Interviewer: What surface does this nanobody cover?

Designer: A helix, neighbouring strands and loops on a bacterial ubiquitin-like domain-containing protein. All structures and binding effects here come from a computational model, not from measurement.

Interviewer: The target sequence is: MPKINVTIIDATGNKEQEAALPDDAPISRIMEVLLPKMKMPLTGPDNEPLSYKFHHKASGRQLKDSQTLSEAGVKEGDVLRLHPEITAG

The starting nanobody, numbered sequentially rather than by an antibody scheme, is: QVQLQESGGGLVQAGGSLRLSCAASGSIDSGYVMGWYRQAPGKQRELVAVIFLSVTYYADSVKGRFTISRDNAKNTVYLQMDSLRPEDTAVYYCNADDILKVGEEYWGQGTQVTVSS

Structure prediction before any mutation:
């Protein structure tokens, strides 16, 4: 599968991580791997569950987990921000 | 520090089947895109198939004939090659590439597949 080089920024903007991500895998599957490898917290301050979304800097859009990076229009060298969200529960 | 060891190559008649295995050892995890490339004499190495988690990708020349699979418990990737043709003759290399360690990729030493007409 083709890979696309991106820069991943955590929610604070303090950490930048270069990655070569499969561009035809669902974002949900990429997140399954990415979050543990980047040691991202899975619970918030009150132990509420967190999930993460990609925010695509170039388009200004939050990407859907069911999309691939290719379907979302992510291009070589783009910036993706990890945005935590409280999971409904 | 990942080591890859291919096995399962050999001589087979056209129309036959082979199954290649790639055993991975060292610091490998599910964050690797793993797969198979091949190189025939005098030709450039070409992608055959890759797998990330359960998502697969195949070169057009092998779609419908080859199947890649992964056994995470054994850290092993397989290439099932069916309906083999003489043009599939090549050295097959296993590859592993971590999505977060850009530029760090690992290769096996290769296994020869020879398909006689």

What does F52V do in the binder's CDR2?

Designer: Predicted binding is reduced. The phenylalanine ring lies against target M1, P22, I30 and V33, whereas valine reaches only M1. It is probably too small to fill this hydrophobic patch.

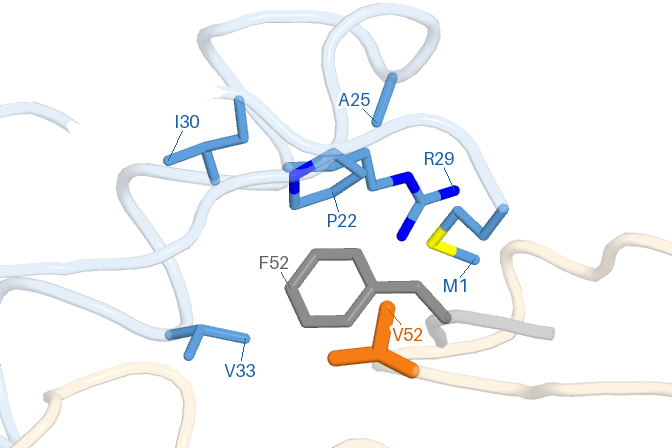
F52V beside target M1, P22, I30 and V33, with the old side chain gray, the new one orange and target residues blue. Each close-up shows one of several predicted models, with close polar atoms joined by dashes; the text follows the consensus of the predictions, so the two can differ.

Interviewer: And D29H, in CDR1?

Designer: This mutant is predicted to bind worse. Aspartate forms a salt bridge with K37 on the target helix, which histidine only grazes. CDR3 also trades some contacts for others.

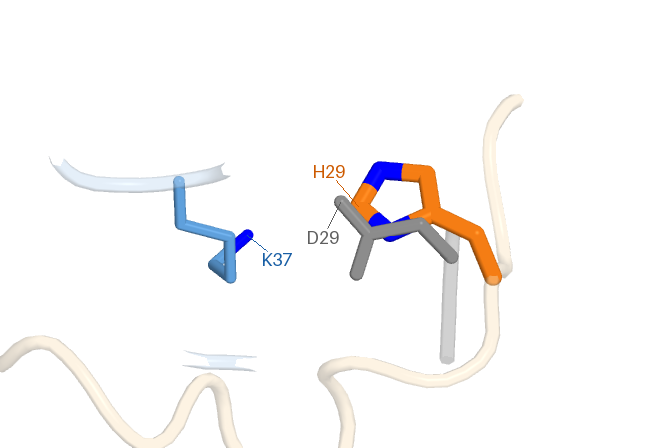
D29H beside target K37.

Interviewer: What about D29Q?

Designer: It too is a poorer predicted binder. Glutamine finds no lasting contact, and CDR3 contacts shift again. Both substitutions remove the negative charge facing target K37, suggesting that polarity alone is not enough. The starting design remains the incumbent, the best so far.

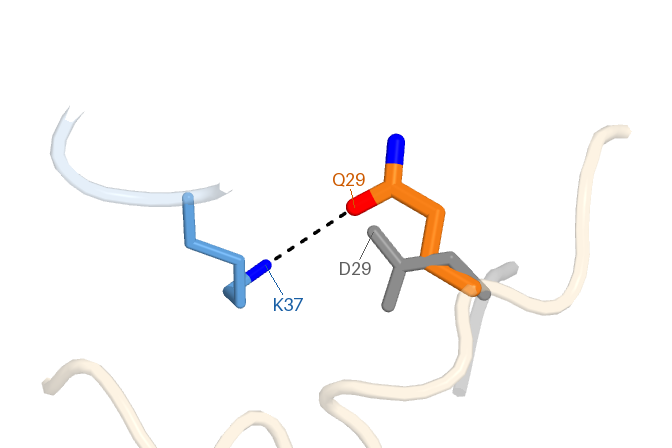
D29Q beside target K37.

Interviewer: How does S30D in CDR1 fare with S54T in CDR2?

Designer: Predicted binding is improved, and both enter the incumbent. Binder position 30 still brushes target V33, and threonine keeps serine's hydrogen bond to target R29. These contacts neither explain the gain nor show which substitution supplies it.

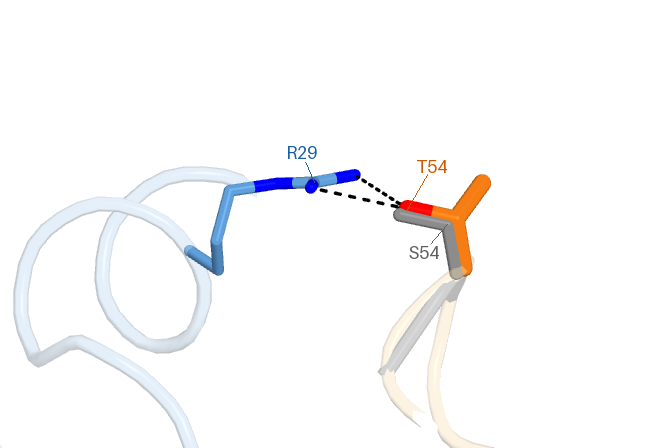
S54T beside target R29.

Interviewer: What does L100I do in CDR3?

Designer: Predicted binding is essentially unchanged, so leucine stays. Isoleucine keeps the backbone hydrogen bond to target Q17 and rests against Q17 and K37. It loses target A19 and L34, apparently at little cost.

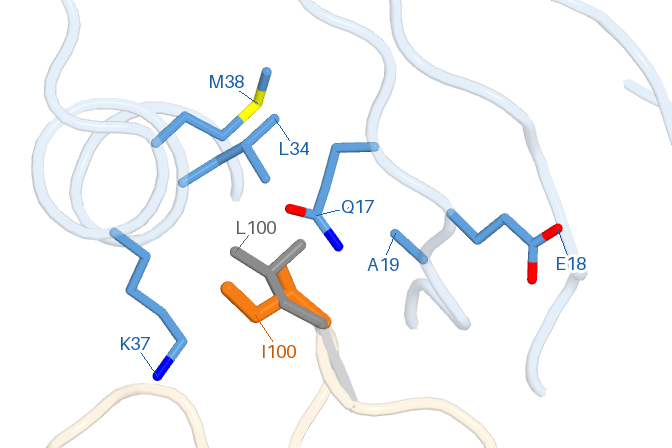
L100I among target Q17, A19, L34 and K37.

Interviewer: And G31W with L100Q?

Designer: Predicted binding is sharply reduced, and the mutant cannot be placed reliably on the target. Tryptophan may crowd the helix where glycine skimmed target V33 and K37, while glutamine puts a polar group in leucine's largely hydrophobic site. Either could be responsible.

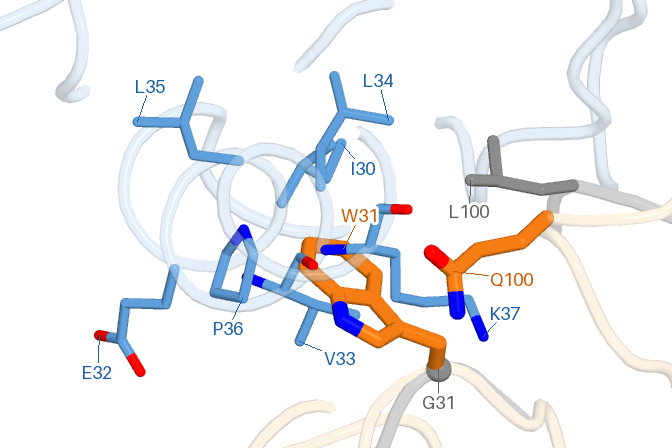
G31W and L100Q laid onto the earlier design's pose, near target V33, L34 and K37.

Interviewer: What about T54V with L100F?

Designer: This pair is predicted to bind far worse, with no trustworthy bound arrangement. Valine lacks threonine's hydroxyl, the likely partner for target R29, and phenylalanine may be too bulky between the target's strand and helix. Their effects cannot be separated.

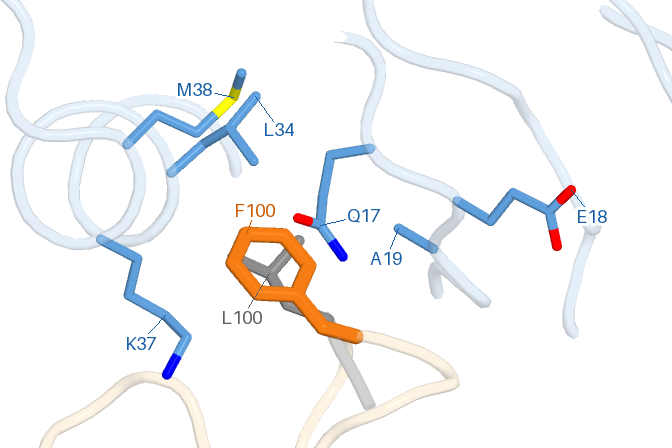
L100F among target Q17, A19, L34 and K37.

Interviewer: How does D29Y fare with Y57N in CDR2?

Designer: The mutant is a much poorer predicted binder. Tyrosine at 29 lies against target V33 and K37, but the salt bridges from binder D29 and D98 to K37 both disappear. Asparagine keeps target M1 and exchanges contact with P2 for a hydrogen bond to D24. The lost charge is a plausible contributor, given the earlier D29 mutants.

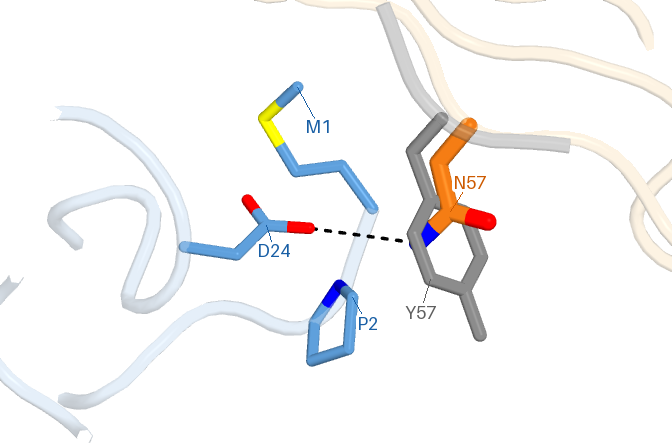
Y57N beside target M1, P2 and D24.

Interviewer: What happens with F52I?

Designer: It is predicted to weaken binding greatly, leaving the nanobody's placement uncertain. Isoleucine, like valine, is hydrophobic but branched near the backbone. The patch around target P22 and I30 seems to need the reach and flat shape of the ring.

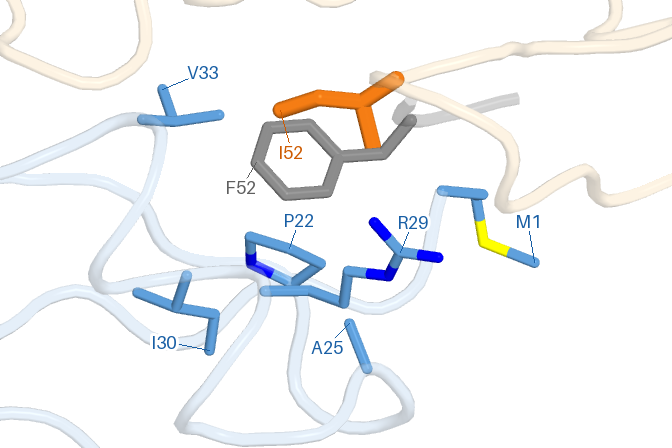
F52I among target M1, P22, I30 and V33.

Interviewer: And G31A with Y57H?

Designer: Together they are predicted to strengthen binding, and both are carried forward. Alanine, like glycine, only skims target V33 and K37. Histidine keeps target M1, gives up P2 and hydrogen-bonds to D24, while binder D98 loses its salt bridge to target K37. The new hydrogen bond may help, but asparagine made it too in a much poorer mutant, and neither substitution appears alone.

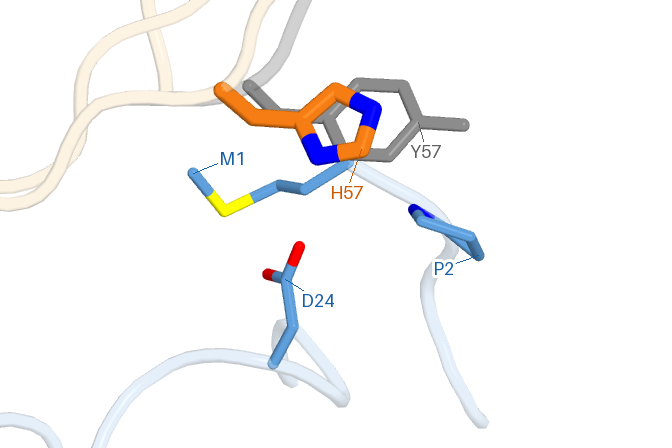
Y57H beside target M1, P2 and D24.

Interviewer: What about L53I in CDR2 with L100I?

Designer: Predicted binding is reduced. Position 53 still meets target R29 and V33, and binder F52 gains target A25 and R29. However, isoleucine at 100 now retains only target K37, losing even the backbone hydrogen bond to Q17. A substitution tolerated alone may behave differently in new company, though L53I could also bear the cost.

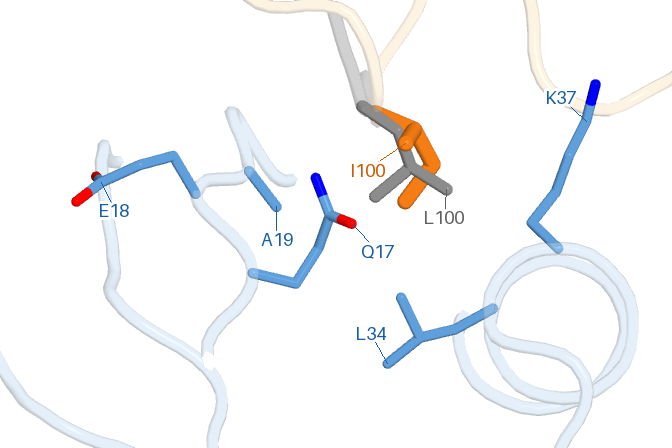
L100I among target Q17, A19, L34 and K37.

Interviewer: What does L53Y do?

Designer: It gives a better predicted binder, which becomes the incumbent. Tyrosine preserves leucine's contacts with target R29 and V33 and extends to E32, adding packing and a hydrogen bond. Nearby, binder D30 settles against target V33, and binder V55 against target R29. The larger ring probably covers the helix more fully.

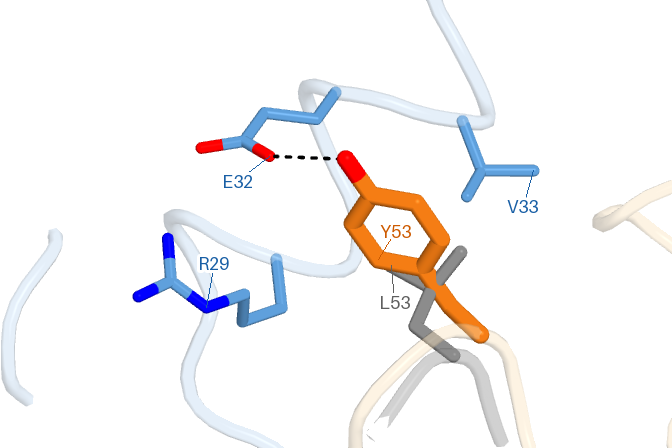
L53Y beside target R29, E32 and V33.

Interviewer: And D97A, in CDR3?

Designer: Predicted binding is improved, so alanine joins the incumbent. Aspartate formed a salt bridge with target K3, which alanine hardly reaches, so the contacts do not explain the gain. Possibly that bridge did not repay the cost of stripping water from the charged group.

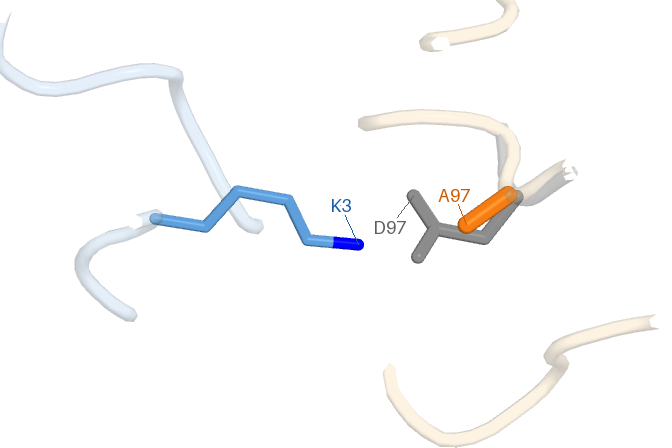
D97A beside target K3.

Interviewer: How does F52N fare with L100F?

Designer: The mutant is predicted to bind far worse, and no dependable complex emerges. Small, polar asparagine replaces the ring on the target's hydrophobic patch, while phenylalanine adds bulk where leucine met target Q17, L34 and K37. Both are plausible causes.

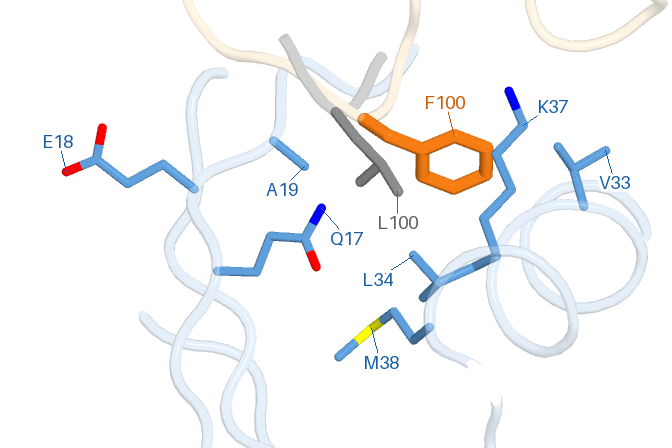
L100F among target Q17, L34, K37 and M38.

Interviewer: What about V33I, in the binder's own CDR1?

Designer: Predicted binding stays about the same, and valine is retained. Valine just grazes target K3, whereas isoleucine rests against K3 and P22. That extra contact brings no evident benefit.

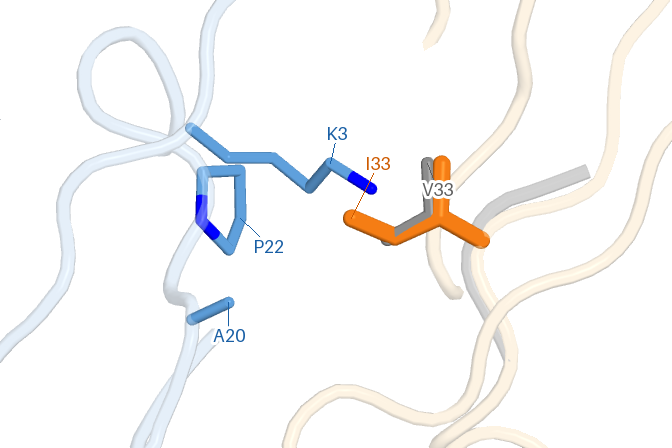
Binder V33I beside target K3, A20 and P22.

Interviewer: And Y53F?

Designer: It leaves predicted binding essentially unchanged, so the incumbent keeps tyrosine. Phenylalanine loses the hydrogen bond to target E32 but still covers R29, E32 and V33. This suggests that the ring, more than the hydroxyl, gives the advantage over leucine.

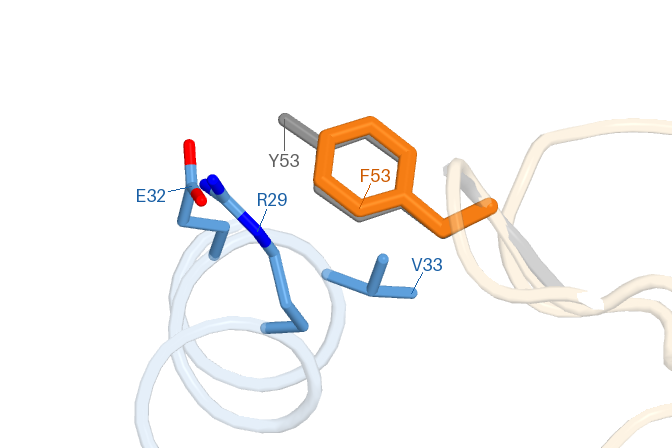
Y53F beside target R29, E32 and V33.

Interviewer: Which design is best overall?

Designer: The one carrying S30D, G31A, L53Y, S54T, Y57H and D97A. It is predicted to bind far better than the start, with a confidently modelled interface.

Its sequence is: QVQLQESGGGLVQAGGSLRLSCAASGSIDDAYVMGWYRQAPGKQRELVAVIFYTVTHYADSVKGRFTISRDNAKNTVYLQMDSLRPEDTAVYYCNAADILKVGEEYWGQGTQVTVSS

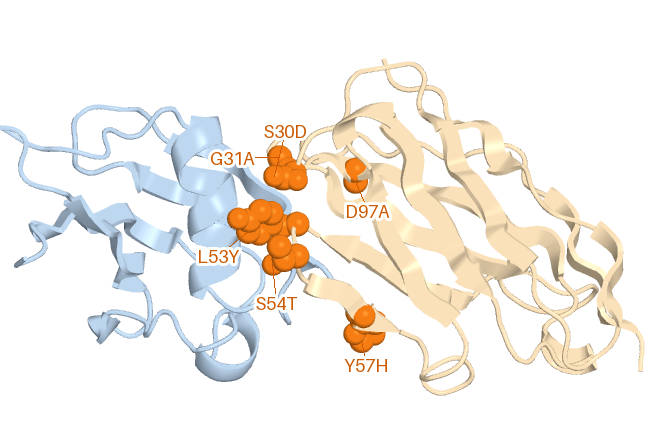
The final complex, with the target pale blue, the binder pale orange and side chains that differ from the start as orange spheres.

Interviewer: What does this target want from a binder?

Designer: The predictions favor two aromatic residues in CDR2: phenylalanine at 52 against target M1, P22, I30 and V33, and tyrosine or phenylalanine at 53 along the helix. They also favor aspartate at binder position 29, facing target K37. In CDR3, I99 and L100 make backbone hydrogen bonds to target A20 and Q17, with binder V102 lying along the same strand. Leucine is the safest choice at 100, and alanine is preferred to aspartate at 97. Binder D30 with T54, and A31 with H57, are supported only as pairs.

The predictions argue against shrinking F52 or removing the charge at binder position 29. Tryptophan at 31, valine at 54, and glutamine or phenylalanine at 100 also warrant caution, although each appears only alongside another substitution.